Nanobody changes against an XRE-family HTH regulator: working notes

The target is a DNA-binding transcriptional regulator, an XRE-family HTH domain from Acidaminococcaceae, with the sequence MSETKSFQEKCRRLGAKIKYYRTIGGMNQTVLANKLGISYQYLSRIECGKQSPSFPLLVALAEELHVDMAELVSERDSRRF
The starting nanobody, its residues numbered sequentially along the chain, is QVQLQESGGGLVQAGGSLRLSCAASRSLRKSSLMNWYRQPPGMQRELVATITGGGRTYYADSVKGRFTISRDRARNTVYLQMNSLKPEDTGVYYCNAIEIDDATGTESHYWGQGTQVTVSS
All structures and all shifts in binding in these notes are computed predictions; none has been measured.

The Leu33Asp and Asn35Ile variant, with both changes in the first binding loop (CDR1), is thought to leave this binder far less able to bind the target. The starting design remains the incumbent. Before the changes, the binder's Leu33 rests against the target's Pro56 and Leu57, and Asn35 also touches Pro56. Afterwards the model finds no reliable placement. A charged aspartate probably suits that greasy surface poorly, though the two changes are not separated.

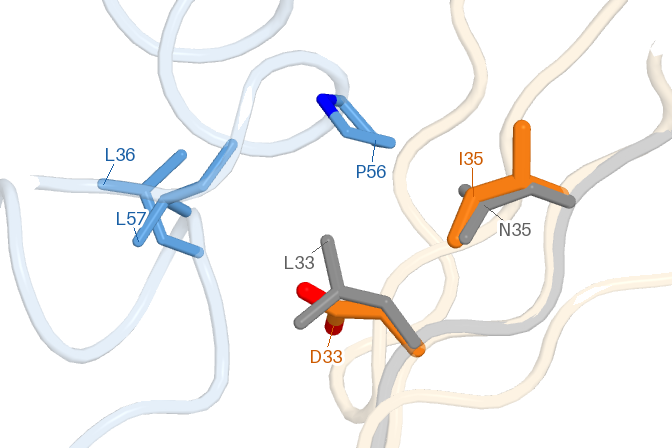
Close-up of Leu33Asp and Asn35Ile laid onto the earlier design's pose, with target residues Leu36, Pro56 and Leu57; old side chains are gray, new ones orange and the target's residues blue. Here and below, any dashes link polar atoms that lie close in one sampled model; only those that persist from model to model count as bonds in the text.

For the binder carrying Ser31Leu and Asn35Ile, again both in CDR1, association with the target is predicted to be strongly disfavored relative to the incumbent, which stays in place. Ser31 starts with only a glancing contact to the target's Gly37, while Asn35 sits against Pro56. The new complex is not modelled with confidence, so neither replacement's contacts can be read. Asn35Ile has now appeared in two losing pairs, which raises suspicion without proving its share.

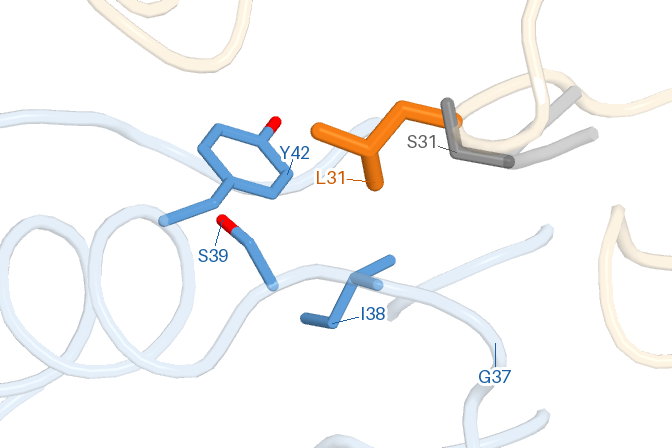
Close-up of Ser31Leu, with target residues Gly37, Ile38, Ser39 and Tyr42.

Our calculations indicate that Gly55Asp, a single change in the second binding loop (CDR2), favors complex formation with the target. The variant becomes the incumbent. The contacts do not explain the gain: neither the old glycine nor the new aspartate holds a steady contact with the target. Because this change is made alone, the predicted benefit belongs to it, but its cause stays open.

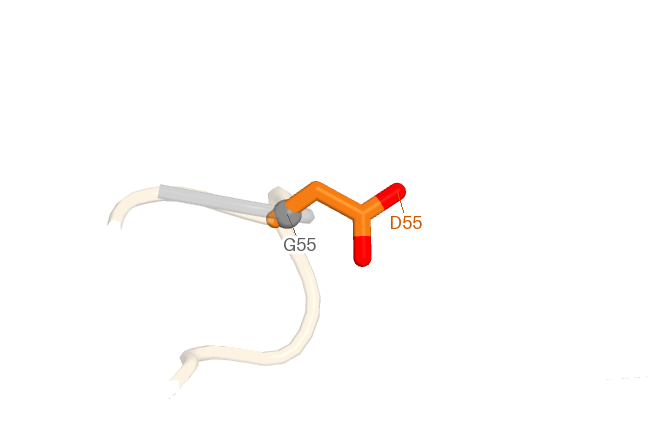
Close-up of Gly55Asp, with no target residue near enough to be drawn.

The Thr50Ser and Arg56Lys variant, with both changes in CDR2, is thought to leave this binder far less able to bind the target. The incumbent is kept. Thr50 had rested on the target's Pro56, and Arg56 had lain along Lys35 while forming a salt bridge with Glu64. Serine and lysine keep only loose contact with those residues. Lysine preserves the positive charge, so charge alone is probably not enough at position 56; the smaller serine may also cost some contact.

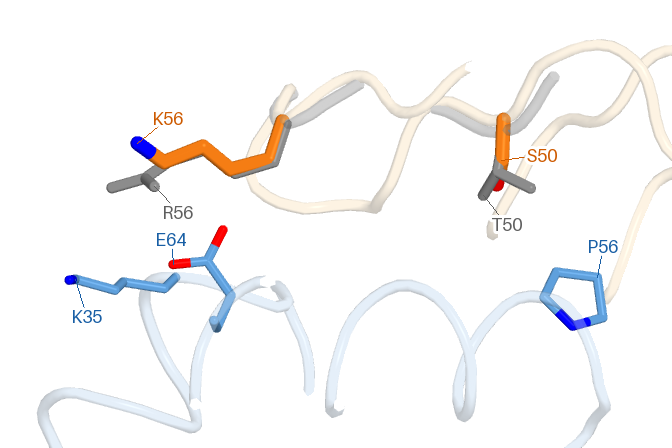
Close-up of Thr50Ser and Arg56Lys, with target residues Lys35, Pro56 and Glu64.

For the binder carrying Thr50Ser, Thr52Pro, Gly54Ser and Tyr58Met, all in CDR2, association with the target is predicted to be strongly disfavored relative to the incumbent, which does not change. Thr50 had touched Pro56, Thr52 had touched Leu36, and Gly54 had lain near the stretch from Asn34 to Gly37. Tyr58 had covered Ala60, Glu63 and Glu64, with a hydrogen bond to Glu64. No dependable pose remains. Methionine lacks tyrosine's hydroxyl and ring, a plausible part of the loss, but four changes at once leave the blame shared.

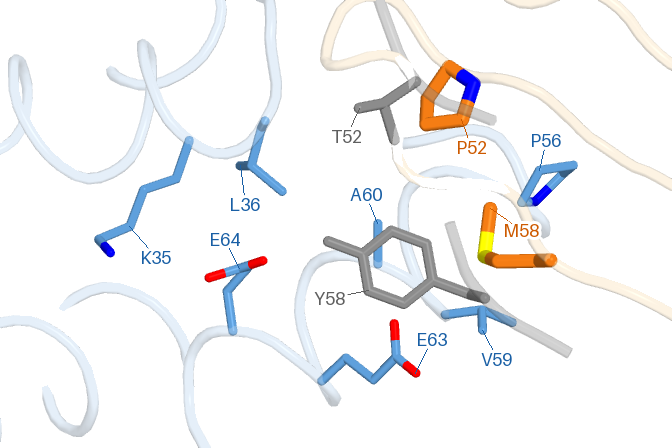
Close-up of Thr52Pro and Tyr58Met, with target residues Lys35, Leu36, Pro56, Val59, Ala60, Glu63 and Glu64.

Our calculations indicate that Asp102Glu with Ala103Glu, neighbors in the third binding loop (CDR3), favors complex formation with the target. This pair joins the incumbent. Asp102 already hydrogen-bonds to the target's Ser39, and its backbone bonds to Arg45. Glu102 keeps both links, adds a side-chain hydrogen bond to Ser39's backbone, and spreads over Ile38 and Tyr42. The longer side chain probably allows that wider reach. Position 103 has no steady contact before or after. Elsewhere, the binder's Lys64 gains a salt bridge with the target's Glu63.

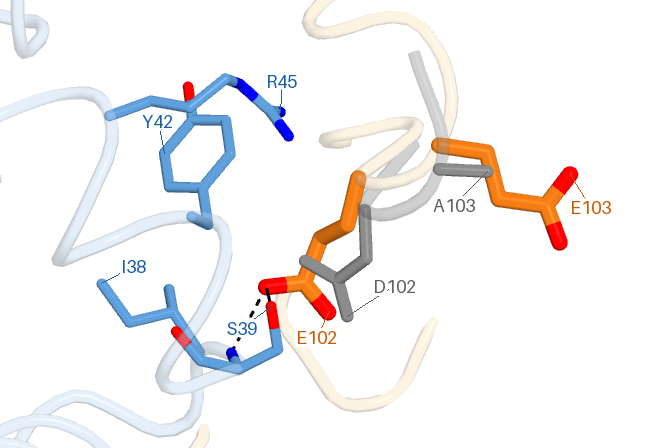
Close-up of Asp102Glu and Ala103Glu, with target residues Ile38, Ser39, Tyr42 and Arg45.

The Thr52Asp and Gly105Leu variant, one change in CDR2 and one in CDR3, is thought to leave this binder far less able to bind the target. The incumbent carries on. Thr52 had contacted Leu36 and hydrogen-bonded to the backbone of Lys35, while the backbone of Gly105 had bonded to Gln51. The replacement complex has no trustworthy pose. A charged side chain beside Leu36 is a likely burden, although Gly105Leu may matter too.

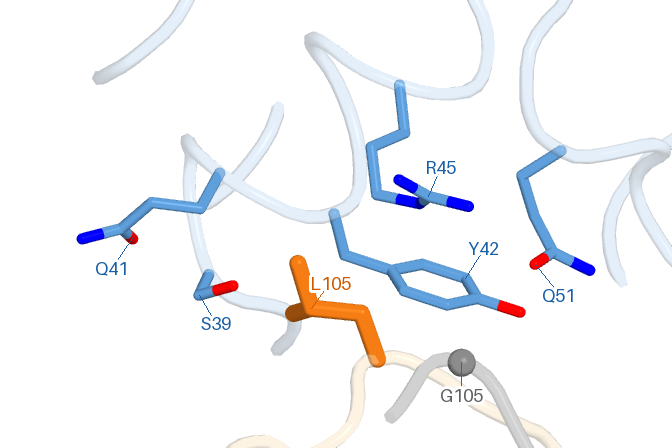
Close-up of Gly105Leu, with target residues Ser39, Gln41, Tyr42, Arg45 and Gln51.

For the binder carrying Thr52Met and Gly53Glu, adjacent in CDR2, association with the target is predicted to be strongly disfavored relative to the incumbent, which is retained. Thr52 had held its places at Leu36 and Lys35, and Gly53 had shared a backbone-to-backbone hydrogen bond with Leu36. The model cannot place the new version confidently. Both replacements are much bulkier, so crowding is a reasonable guess, but the round does not divide the effect between them.

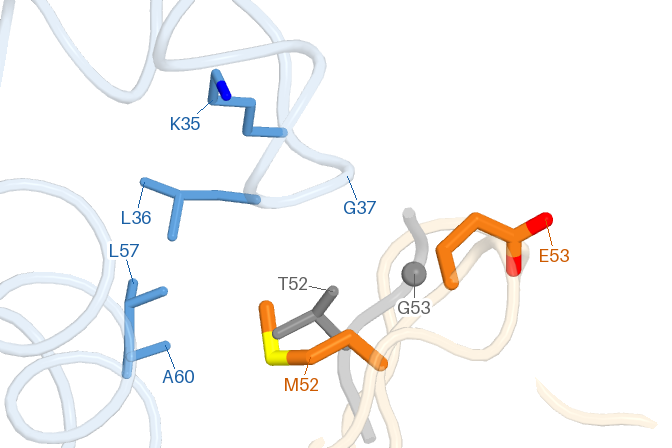
Close-up of Thr52Met and Gly53Glu, with target residues Lys35, Leu36, Gly37, Leu57 and Ala60.

Our calculations indicate that Ser31Asp with Gly105Glu, in CDR1 and CDR3, strongly disfavors complex formation with the target. The incumbent is unchanged. Ser31 had only brushed Gly37 and Ile38; Gly105 had used its backbone to bond with Gln51. With both acids present, no firm arrangement emerges. Glutamate brings bulk and charge where glycine had neither, a possible reason for the loss, but aspartate at 31 came with it.

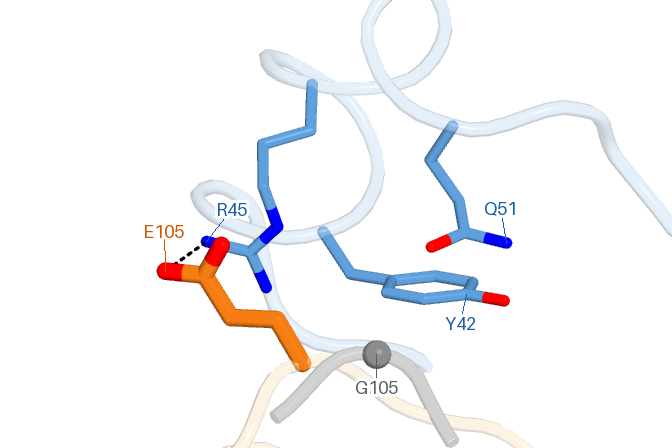
Close-up of Gly105Glu, with target residues Tyr42, Arg45 and Gln51.

The Asn35His, Gly53Tyr, Ile100Val and Gly105Asp variant, spread over all three loops, is thought to leave this binder far less able to bind the target. The incumbent holds. The old residues had met Pro56 through Asn35, Leu36 through the backbone of Gly53, Tyr42 through Ile100, and Gln51 through the backbone of Gly105. None of these contacts can be confirmed in the new model. Larger side chains replacing two glycines may hinder the fit, but the four effects cannot be untangled.

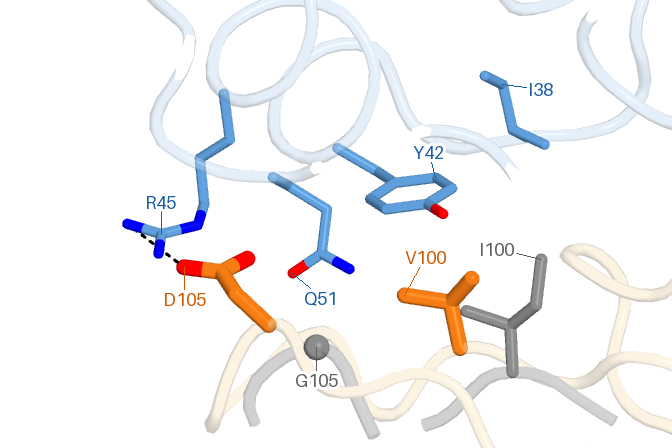
Close-up of Ile100Val and Gly105Asp, with target residues Ile38, Tyr42, Arg45 and Gln51.

For the binder carrying Thr52Val in CDR2 and Ser108Tyr in CDR3, association with the target is predicted to be favored over the incumbent, and this version takes its place. Val52 still rests on Leu36 but gives up threonine's hydrogen bond to the backbone of Lys35. Position 108 has no steady target contact with either residue. An apolar valine probably suits Leu36 well enough to offset the lost bond, though Tyr108 arrived at the same time.

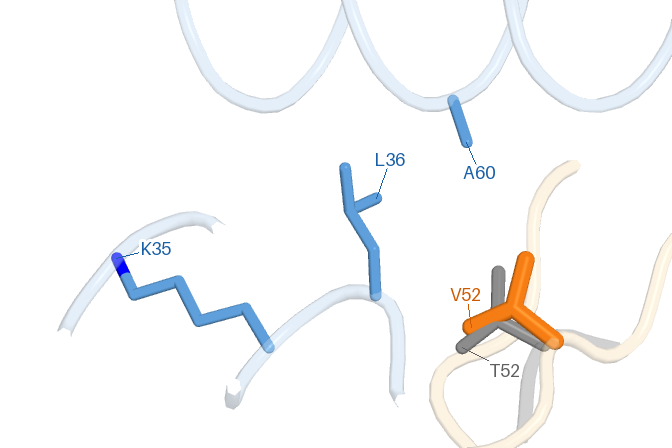
Close-up of Thr52Val, with target residues Lys35, Leu36 and Ala60.

Our calculations indicate that Val52Thr, a lone reversal in CDR2, disfavors complex formation with the target. The incumbent keeps valine. Threonine recovers its hydrogen bond to the backbone of Lys35 and still touches Leu36, yet the prediction worsens. The salt bridge between the binder's Lys64 and the target's Glu63 also disappears. This round isolates position 52: with the rest of the incumbent fixed, valine is preferred, probably because it is less polar beside leucine.

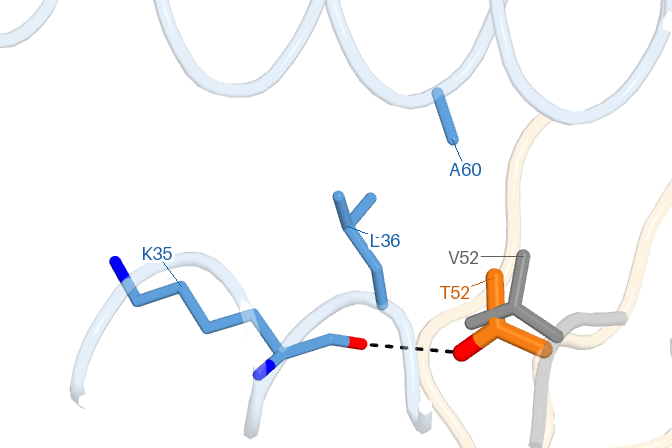
Close-up of Val52Thr, with target residues Lys35, Leu36 and Ala60.

The Ser31Asn, Ser32Ala, Thr50Val and Thr104Ser variant, with changes in all three loops, is thought to leave this binder better able to bind the target. It becomes the incumbent. Residue 31 still only grazes Gly37, and residue 32 remains clear of the target. Val50 keeps threonine's place against Pro56, while Ser104 loses a faint contact with Arg45. Valine's apolar surface suits proline, a likely contribution, but the gain belongs to the group.

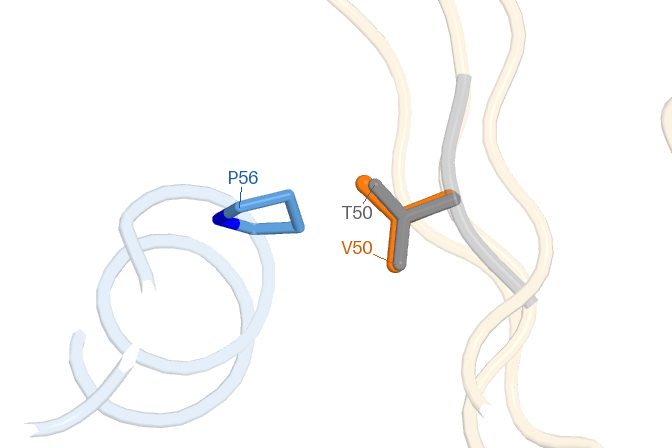
Close-up of Thr50Val, with target residue Pro56.

For the binder carrying Arg56Tyr in CDR2 and Ile100Leu in CDR3, association with the target is predicted to be strongly disfavored relative to the incumbent, which stays. Arg56 had contacted both Lys35 and Glu64, tolerating the nearby positive charge of Lys35 while pairing with Glu64. Tyr56 keeps only the Lys35 contact. Leu100 still lies against Tyr42, as isoleucine did. Loss of the salt bridge probably weighs on the result, though the leucine cannot be cleared.

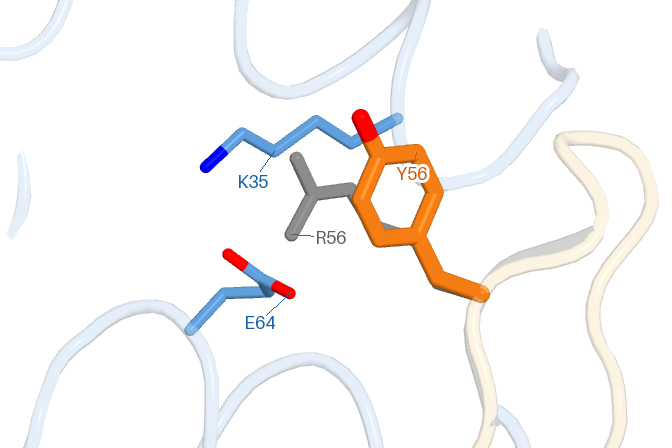
Close-up of Arg56Tyr, with target residues Lys35 and Glu64.

Our calculations indicate that Val52Asp with Glu107His, in CDR2 and CDR3, strongly disfavors complex formation with the target. The incumbent is untouched. Val52 had been set against Leu36, and Glu107 had hovered loosely near Tyr42, Ser52, Pro53 and Ser54. The model offers no reliable pose for the pair. As before, a charge facing Leu36 is a plausible problem, but histidine's part is unknown.

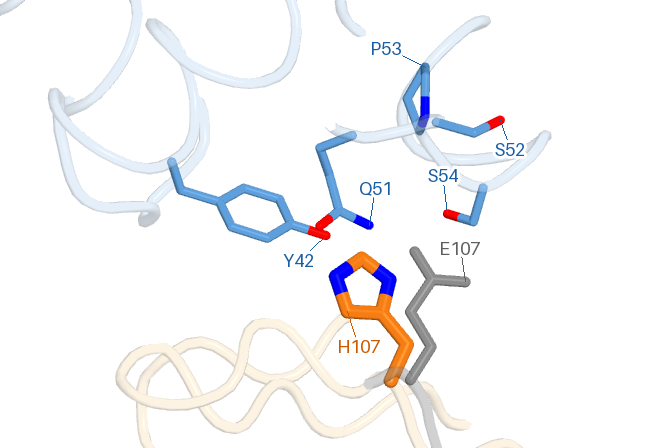
Close-up of Glu107His laid onto the earlier design's pose, with target residues Tyr42, Gln51, Ser52, Pro53 and Ser54.

The Val50Thr and Glu107Phe variant, again spanning CDR2 and CDR3, is thought to leave this binder far less able to bind the target. The incumbent remains. Thr50 touches Pro56 more weakly than valine did. Phe107 gains firmer contact with Pro53 and Ser54, yet the backbone hydrogen bonds from Gly53 to Leu36 and from Gly105 to Gln51 vanish. The new aromatic contact evidently does not make up for the losses, whichever change causes them.

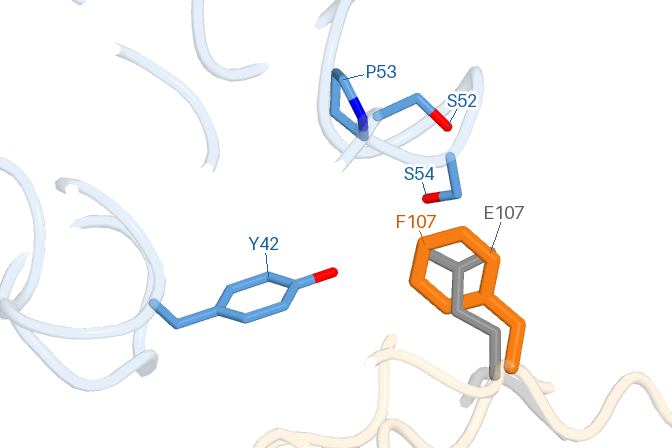
Close-up of Glu107Phe, with target residues Tyr42, Ser52, Pro53 and Ser54.

For the binder carrying Asn31Gly in CDR1 and Tyr58Arg in CDR2, association with the target is predicted to be strongly disfavored relative to the incumbent, which is kept. Asn31 had made slight contact with Gly37; Tyr58 had covered Ala60, Glu63 and Glu64 and hydrogen-bonded to Glu64. No confident complex replaces this. Arginine could in principle attract the two glutamates, so opposite charge probably cannot stand in for the tyrosine ring here.

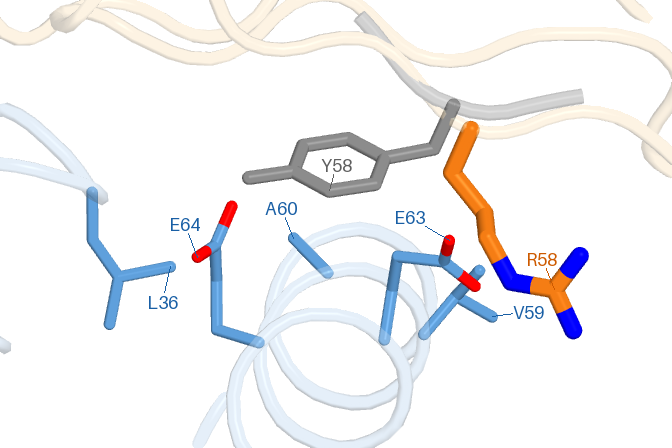
Close-up of Tyr58Arg, with target residues Leu36, Val59, Ala60, Glu63 and Glu64.

Our calculations indicate that Asn31Ser, Arg56Gly, Glu102Asp and Glu103Ala, taken together, disfavor complex formation with the target. The incumbent is not replaced. Gly56 has no steady contact, so the salt bridge to Glu64 is gone. Asp102 keeps its hydrogen bond to Ser39 and its backbone bond to Arg45, but loses the broader contact with Ile38 and Tyr42. Residues 31 and 103 keep their slight contacts. The missing arginine and shorter acid are likely contributors, in unknown proportion.

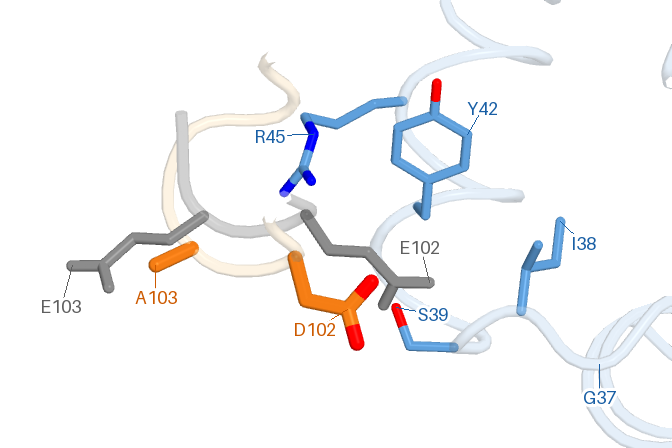
Close-up of Glu102Asp and Glu103Ala, with target residues Gly37, Ile38, Ser39, Tyr42 and Arg45.

The Lys30Arg and Tyr58Asp variant, in CDR1 and CDR2, is thought to leave this binder far less able to bind the target. The incumbent stands. Arg30 grazes Gly37 just as lysine did. Asp58 touches Val59 and Glu63 but loses the hydrogen bond to Glu64, and its negative charge sits near that of Glu63. Repulsion there is a probable cause. Glu107 gains contact with Ser54, while framework residue Leu47 loses its contact with Pro56.

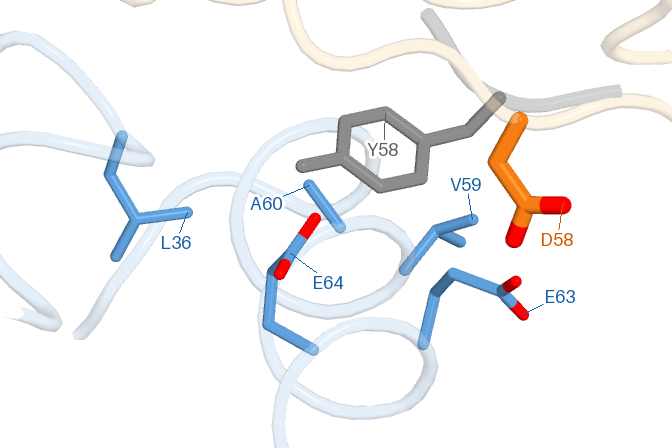
Close-up of Tyr58Asp, with target residues Leu36, Val59, Ala60, Glu63 and Glu64.

The best design overall is the incumbent set by the round with Ser31Asn, Ser32Ala, Thr50Val and Thr104Ser. It also carries Gly55Asp, Asp102Glu, Ala103Glu, Thr52Val and Ser108Tyr, and is predicted to bind far better than the starting nanobody: QVQLQESGGGLVQAGGSLRLSCAASRSLRKNALMNWYRQPPGMQRELVAVIVGGDRTYYADSVKGRFTISRDRARNTVYLQMNSLKPEDTGVYYCNAIEIDEESGTEYHYWGQGTQVTVSS

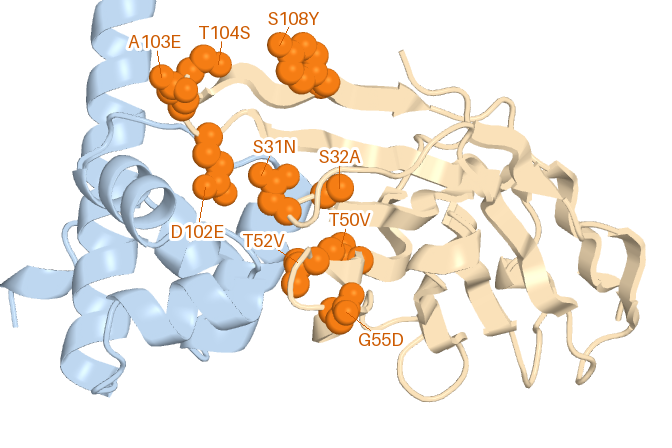
The whole final complex, with the target pale blue, the binder pale orange and the side chains that differ from the start shown as orange spheres.

The predictions favor a binder that covers the target's Pro56 with a mostly apolar patch: Leu33, Leu47, Val50 and Ile98, joined by Asn35. Replacing Asn35 with isoleucine or histidine appears only in losing combinations. Position 52 wants a small apolar side chain against Leu36; valine beats threonine in a direct comparison, while aspartate, methionine and proline all fall in losing groups. Positions 56 and 58 face the acidic end of the site. Arginine at 56 pairs with Glu64, and lysine, tyrosine and glycine all accompany losses. Tyrosine at 58 offers both a ring and a hydrogen bond, which methionine, arginine and aspartate do not reproduce together.

In CDR3, glutamate at 102 is favored for its reach across Ile38, Ser39 and Tyr42, and isoleucine at 100 is the safe choice beside Tyr42. Glycines 53 and 105 are best left alone, since each makes a backbone hydrogen bond and every larger replacement sits in a losing group. Most of these cautions come from combined changes and remain provisional. Aspartate at 55 helps on its own, for reasons the contacts do not show. Above all, the predictions advise against putting charge beside Leu36, adding negative charge near Glu63, or trading away the arginine and tyrosine that meet the target's glutamates.